The target is a STAS domain-containing protein from Gammaproteobacteria.

Target sequence: MSISSDLNNNALVIHIEEEFNFHCQAEFRQAYEEKIQSDTSGITIDFLRTRYIDSASLGMMLILREYVGKHCQAQENRIELVNCTRDVIEILRVTNFEKLFLLK

Starting nanobody, numbered sequentially along the chain: EVQLVESGGGTVQPGGSLRLSCEVSGTNFREDPVGWDRQAPGKQRELVATIFPLGIKLYADSVKGRFAISRDKDKNTVYLEMNNLKPEDTAVYYCDVIYRPSGSRYFTKSWGQGTQVTVSS

Structure prediction before any mutation:
Amino acid sequence: MSISSDLNNNALVIHIEEEFNFHCQAEFRQAYEEKIQSDTSGITIDFLRTRYIDSASLGMMLILREYVGKHCQAQENRIELVNCTRDVIEILRVTNFEKLFLLK
Amino acid sequence: EVQLVESGGGTVQPGGSLRLSCEVSGTNFREDPVGWDRQAPGKQRELVATIFPLGIKLYADSVKGRFAISRDKDKNTVYLEMNNLKPEDTAVYYCDVIYRPSGSRYFTKSWGQGTQVTVSS
Repeated sequence: MSISSDLNNNALVIHIEEEFNFHCQAEFRQAYEEKIQSDTSGITIDFLRTRYIDSASLGMMLILREYVGKHCQAQENRIELVNCTRDVIEILRVTNFEKLFLLK
Repeated sequence: EVQLVESGGGTVQPGGSLRLSCEVSGTNFREDPVGWDRQAPGKQRELVATIFPLGIKLYADSVKGRFAISRDKDKNTVYLEMNNLKPEDTAVYYCDVIYRPSGSRYFTKSWGQGTQVTVSS
């Protein structure tokens, strides 16, 4: 399991793997908690490789949103979700996540 | 087959309280997100509150601090405690579950028949 992240020019990108599920909890938390700084101004979650999301991973995204709102300049309502497959987009719509995140 | 049975709606004065209940069957209740949507006359259905795995709770901004969602996994029941009710909370409240149907890669959302909540003097 290999959630990774890169912080460049005050923008954090978190790269999700093929399955985003309950077992990713610690890795996902670590990927942003270790890298977010007070001047971090952009947060992106990259679903390029992602084929599966479970309901627990949606909760983990909400935890990230709360963390961003408390710890940096990035706005919690402007976290970007990129490279989502149709399946992932459908899940996000069913859960009303398109109102909480920016789907690109 | 997914079934959702709401109860607890009614008429209450502004500032009052109600507790909604919903018994959910036909899903993996312990792991599936469950919650409440509402629809006021002439408005689109909107999320009110959802409880996710790990106890993660999502609330609409308009109800934060006034509404509390909880669930009893042993009774397959989700609750919405509504406090300090305002006229703008008047709506049909729908219990919902987000689940993956057998053989599907997709999540879908099912609603119950709804229970009316009316806030008026």

All structures and effects on binding described here are a model's predictions, not measurements.

The first round tries P33H in CDR1, which is expected to reduce affinity. The proline rests against target S55, whereas the histidine variant cannot be placed on the target with confidence. The larger ring may lack room here, and the starting nanobody remains the working design.

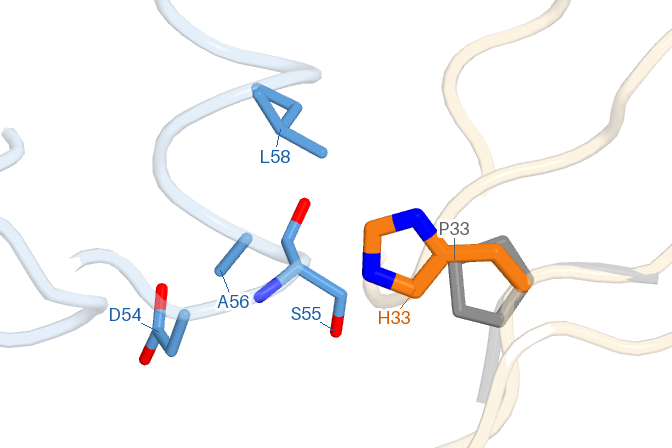
P33H, overlaid on the earlier design's pose near target D54, S55, A56 and L58, with the old side chain gray, the new one orange and target residues blue. These views use one predicted model apiece and draw its polar contacts as dashes; the discussion ignores those that don't recur across predictions.

F107L, in CDR3, gives a predicted gain and is carried forward. The phenylalanine touches target D54, S55 and I91. Leucine keeps only I91, and binder I56 loses contact with target G59. Fewer contacts do not explain a gain, though a smaller hydrophobic side chain may fit more comfortably.

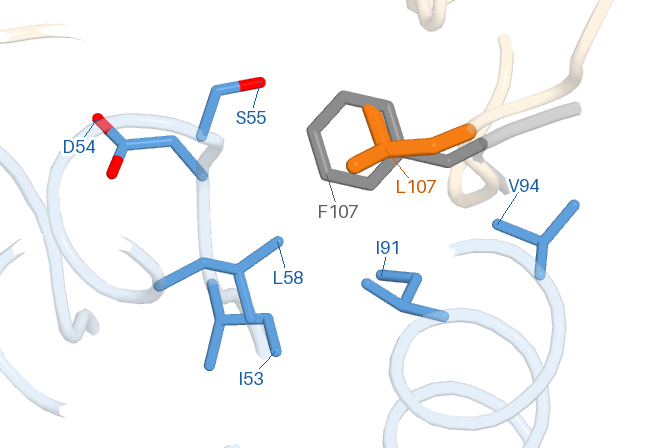
F107L beside target I53, D54, S55, L58, I91 and V94.

Next, I98L in CDR3 brings a large predicted loss and is dropped. Isoleucine lies against target T95, but leucine leaves the binding pose uncertain. The two differ only in branching, so side-chain shape may matter in the present surroundings.

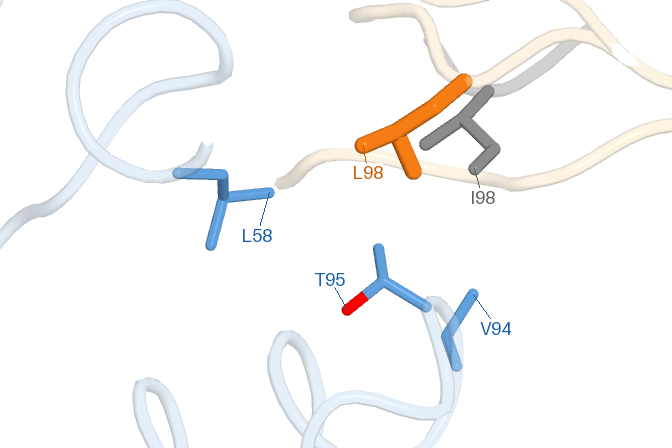
I98L with target L58, V94 and T95.

P33A is expected to enhance affinity and joins the working design. Alanine only grazes target S55, but its neighbors adjust: the backbone of binder I98 hydrogen-bonds to S55, and binder F52 reaches target G59. Binder R105 replaces R100 against target Y52, giving up its salt bridge to target D87. Together with the histidine result, this suggests that a small residue at 33 lets the surrounding loops settle.

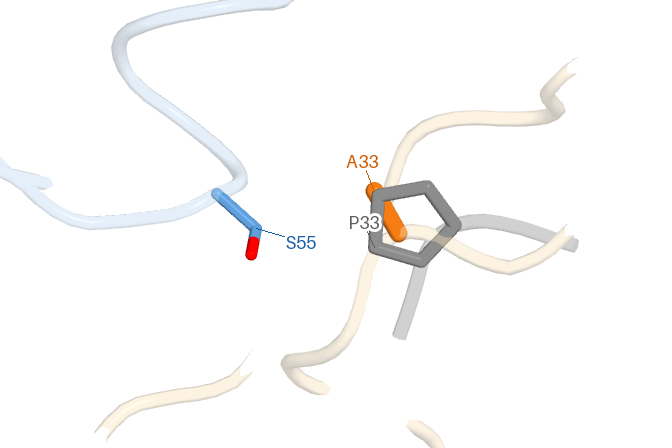
P33A next to target S55.

With R100W in CDR3, predicted affinity falls sharply, so arginine stays. It hydrogen-bonds to the backbone of target I53, while tryptophan merely leans on I53 and D54. The bond from binder I98 to target S55 also gives way to one from the backbone of binder E31. A flexible, positive side chain probably suits this polar, acidic edge better than a rigid ring.

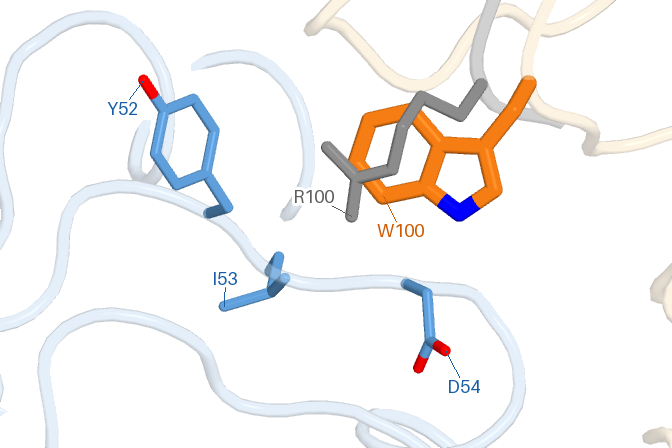
R100W alongside target Y52, I53 and D54.

The I98Q round ends in a predicted loss and is set aside. Glutamine still touches target T95, but the backbone hydrogen bond to S55 disappears. Binder R105, L107 and K109 also lose contact with target Y52, I53 and V94, respectively, hinting that position 98 helps hold CDR3 in place.

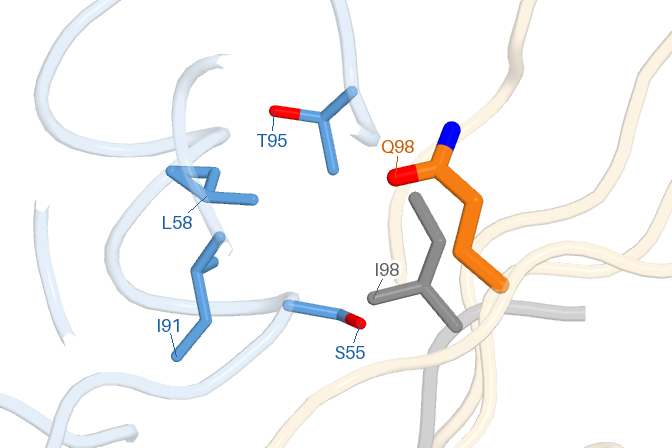
I98Q among target S55, L58, I91 and T95.

In CDR2, P53T is expected to reduce affinity greatly and is not kept. Proline sits against target S55 and A56. Threonine retains A56 and hydrogen-bonds to S55, while binder E31 again replaces I98 as the backbone partner of that serine. A new hydrogen bond need not help, since it may come at the cost of another.

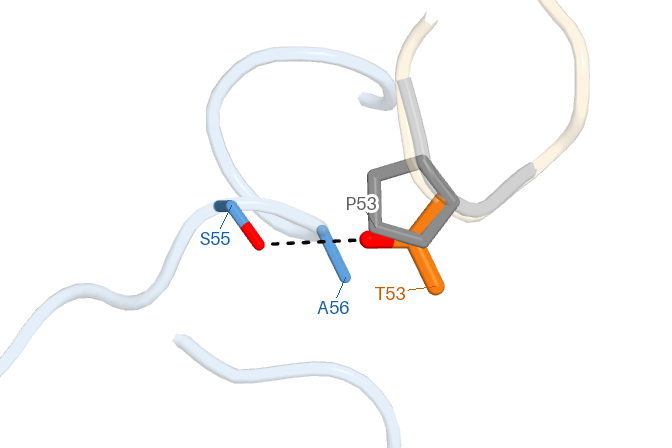
P53T facing target S55 and A56.

P53L, at the same position, also yields a predicted loss, though a smaller one. Leucine keeps target A56 and trades S55 for F22, but the hydrogen bonds from binder I98 and R100 are lost. With both polar and hydrophobic replacements faring worse, the compact, rigid proline seems to suit this spot, and it stays.

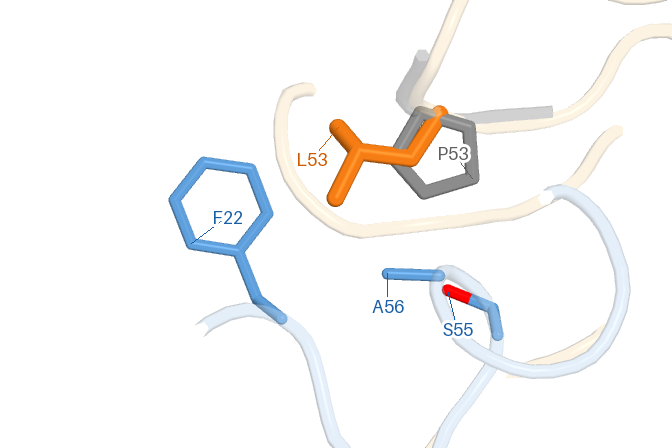
P53L near target F22, S55 and A56.

For F52M in CDR2, the prediction is a large loss. The binder's phenylalanine covers a hydrophobic patch of target L58, G59, L62 and F97, and with methionine no reliable pose emerges. A flexible chain probably cannot substitute for the broad, flat ring, which is retained.

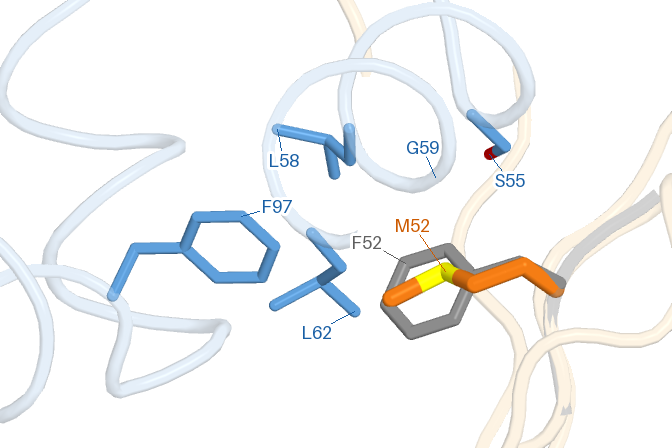
F52M at target S55, L58, G59, L62 and F97.

K109V, in CDR3, is expected to weaken binding substantially and is discarded. Lysine lies along target V94 and hydrogen-bonds to its backbone. Valine only brushes V94 and T95, and the nanobody shifts on the target. The lysine's reach and amino group may help fix the orientation.

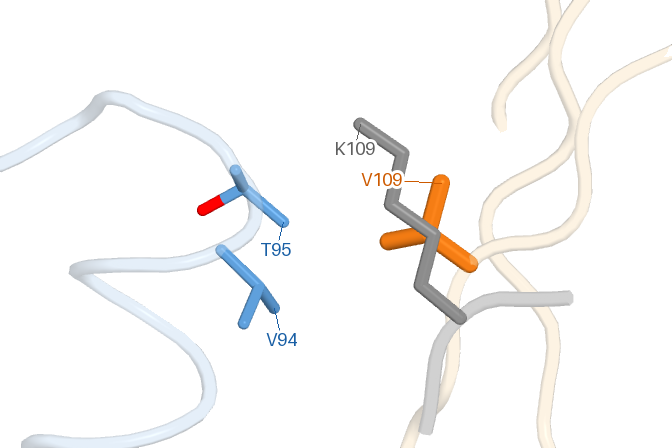
K109V by target V94 and T95.

The CDR3 mutation Y106R earns a predicted gain and enters the working design. Tyrosine at this stage simply rests on target D87. Arginine keeps that contact and adds a salt bridge, while neighboring binder R105 pairs with target E19. Matching charge to these acidic residues is the likely benefit.

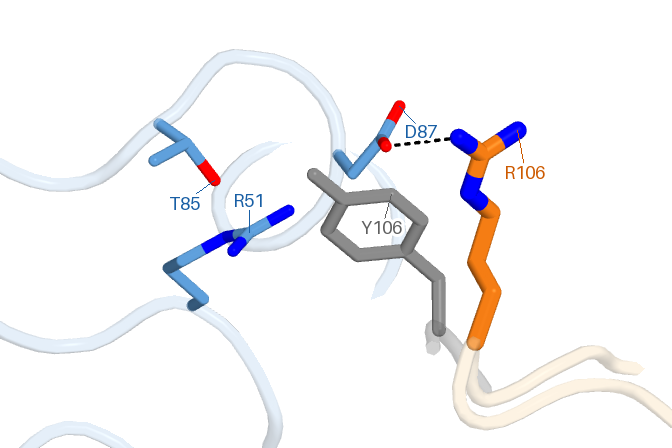
Y106R with target R51, T85 and D87.

I56P, in CDR2, is expected to enhance affinity and is adopted. Isoleucine touches target G59, L62, I63 and E66, and proline keeps all but E66. No new contact explains the gain, but proline may stiffen the loop while preserving its hydrophobic fit against the helix.

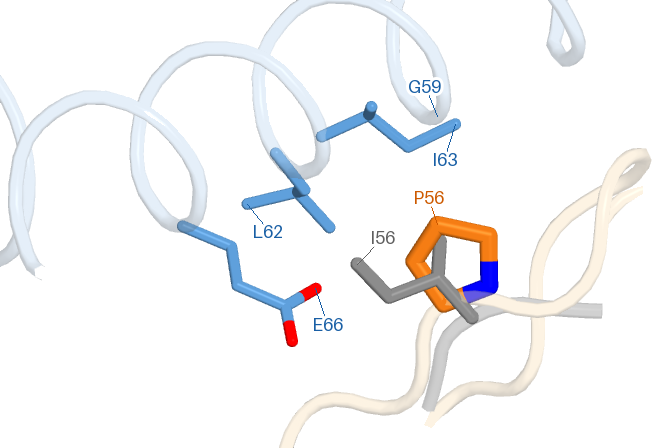
I56P against target G59, L62, I63 and E66.

The next round combines F52Y/L54I/P56Y/L107W, for a large predicted loss, and none is carried forward. In CDR2, tyrosine at 52 loses target F97, tyrosine at 56 loses G59, and isoleucine at 54 adds A56 and G59. In CDR3, tryptophan gains hydrogen bonds to target Y52 and the I53 backbone. Meanwhile, binder L47 leaves target T95 and N96, and binder L58 leaves target L100. Those losses may outweigh the additions, but no single mutation can be blamed.

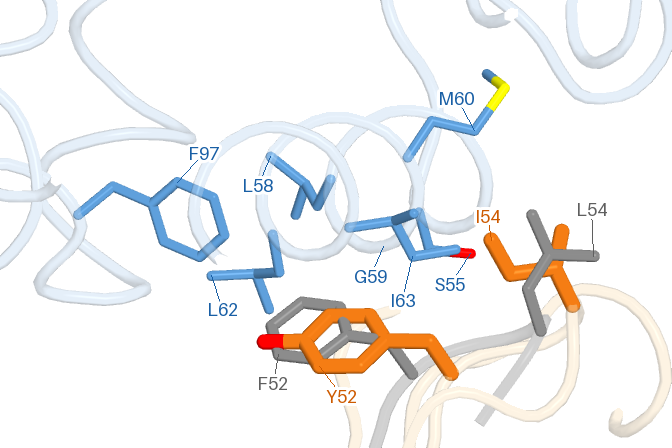
L54I and F52Y amid target S55, L58, G59, M60, L62, I63 and F97.

P56S lowers predicted affinity, so proline remains. Serine hydrogen-bonds to the backbone of target G59, but of the proline's packing against G59, L62 and I63, it keeps only L62. Hydrophobic coverage, and perhaps rigidity, appear to be worth more here than a polar bond.

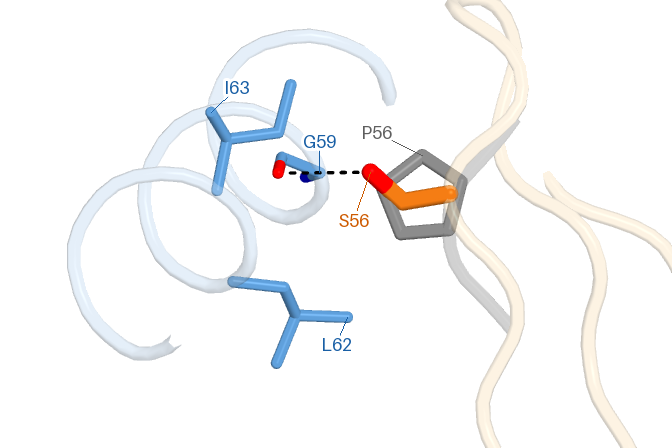
P56S beside target G59, L62 and I63.

Together, R30S/E31L/L54F/I98L are expected to enhance affinity, and all enter the working design. In CDR1, position 30 has no lasting target contact before or after, while 31 goes from a glutamate grazing target S55 to a leucine against F22. Phenylalanine at 54 keeps target Q25 and M60 and exchanges F22 and I63 for A56. Leucine at 98 preserves the backbone bond to S55.

Covering target F22 with L31 is a plausible benefit, but the credit cannot be divided. I98L alone gave a large predicted loss earlier, so its effect seems to depend on the other changes made since.

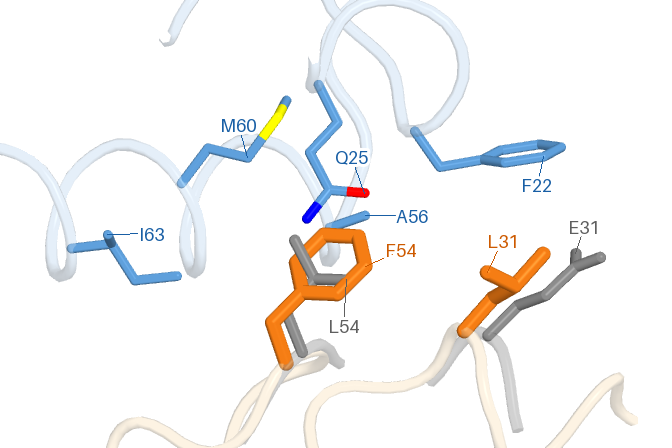
L54F and E31L with target F22, Q25, A56, M60 and I63.

L107F restores the starting residue, at a large predicted cost, and is rejected. The ring adds target S55 to the leucine's contacts with I53, D54 and I91. However, binder R105 loses its salt bridge to target E19, R100 leaves D54, and L47 leaves N96. The ring's bulk may displace its neighbors, consistent with the earlier preference for leucine.

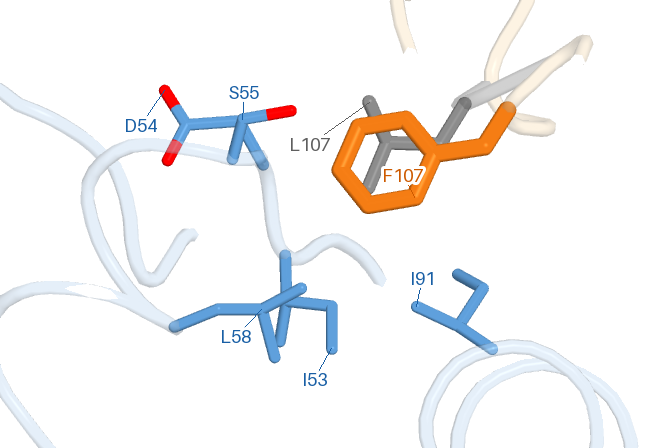
L107F near target I53, D54, S55, L58 and I91.

F52D is expected to reduce affinity severely, leaving the working design unchanged. Aspartate touches target G59 and hydrogen-bonds to its backbone, but abandons target L58, L62 and F97. Binder L31 also comes away from target F22. Placing a charge on this hydrophobic patch is probably costly, and the ring's coverage is gone.

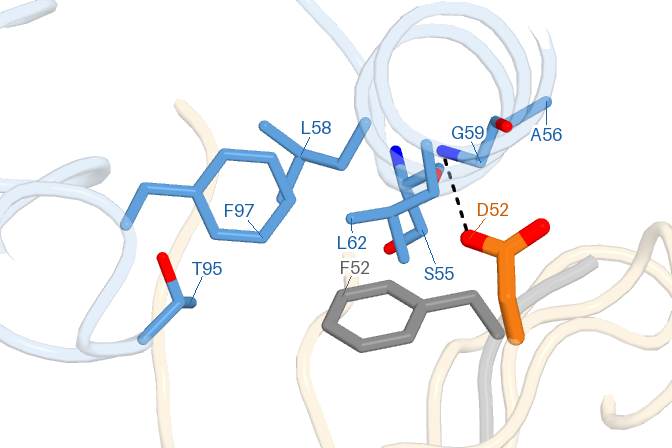
F52D among target S55, A56, L58, G59, L62, T95 and F97.

L107M leaves predicted affinity about the same, and leucine is kept. Methionine retains target I53, D54 and I91 and adds S55, while binder R100 loses contact with D54. It reaches the same residues as phenylalanine without the penalty, suggesting that this site favors an aliphatic chain over a rigid ring.

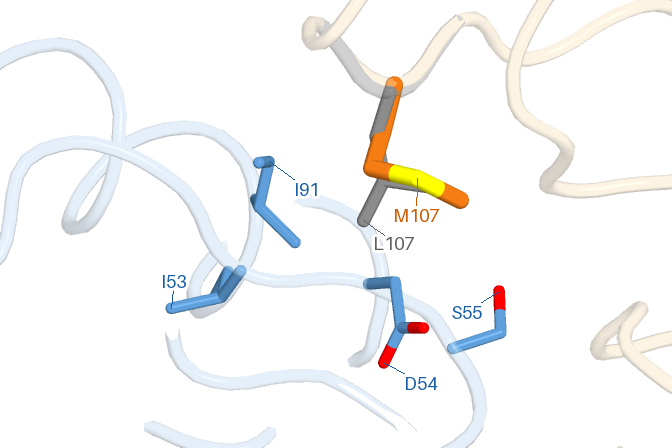
L107M with target I53, D54, S55 and I91.

The best design overall carries R30S/E31L/P33A/L54F/I56P/I98L/Y106R/F107L. It has a confidently modelled interface and is expected to bind far more strongly than the starting nanobody.

Final sequence: EVQLVESGGGTVQPGGSLRLSCEVSGTNFSLDAVGWDRQAPGKQRELVATIFPFGPKLYADSVKGRFAISRDKDKNTVYLEMNNLKPEDTAVYYCDVLYRPSGSRRLTKSWGQGTQVTVSS

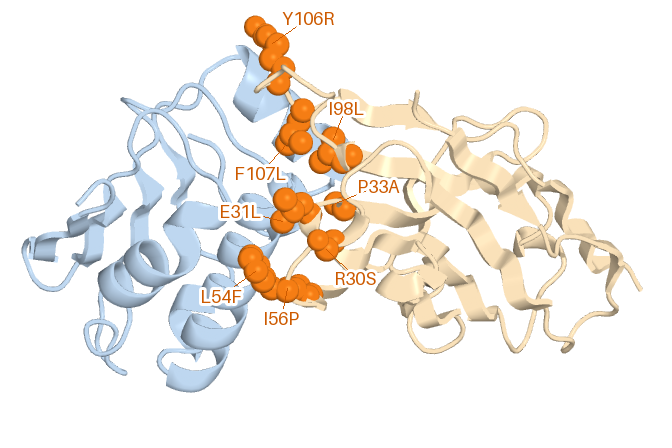
The final complex, with the target pale blue, the binder pale orange and side chains that differ from the start as orange spheres.

The predictions favor a binder that covers this target's hydrophobic helical face and meets its acidic edge with positive charge. At the center, binder F52 lays a ring over target L58, G59, L62 and F97, flanked by prolines at 53 and 56. Binder L31 and F54 extend the coverage to target F22 and M60, though neither was tested alone. Framework L58 meets target L62, F97 and L100, and framework L47 meets T95 and N96. Position 33 does best when small.

In CDR3, the predictions favor leucine or methionine at 107 against target I91, and isoleucine or, in the right surroundings, leucine at 98, with its backbone bonded to target S55. Binder R100 and R105 pair with target E19, R106 pairs with D87, and K109 reaches the backbone of V94.

The changes to avoid, by these predictions, are bulky rings at binder positions 33, 100 and 107, a shortened side chain at 109, and any loss of the phenylalanine at 52. Polar replacements at 52, 53 and 56 are disfavored even when they add a hydrogen bond.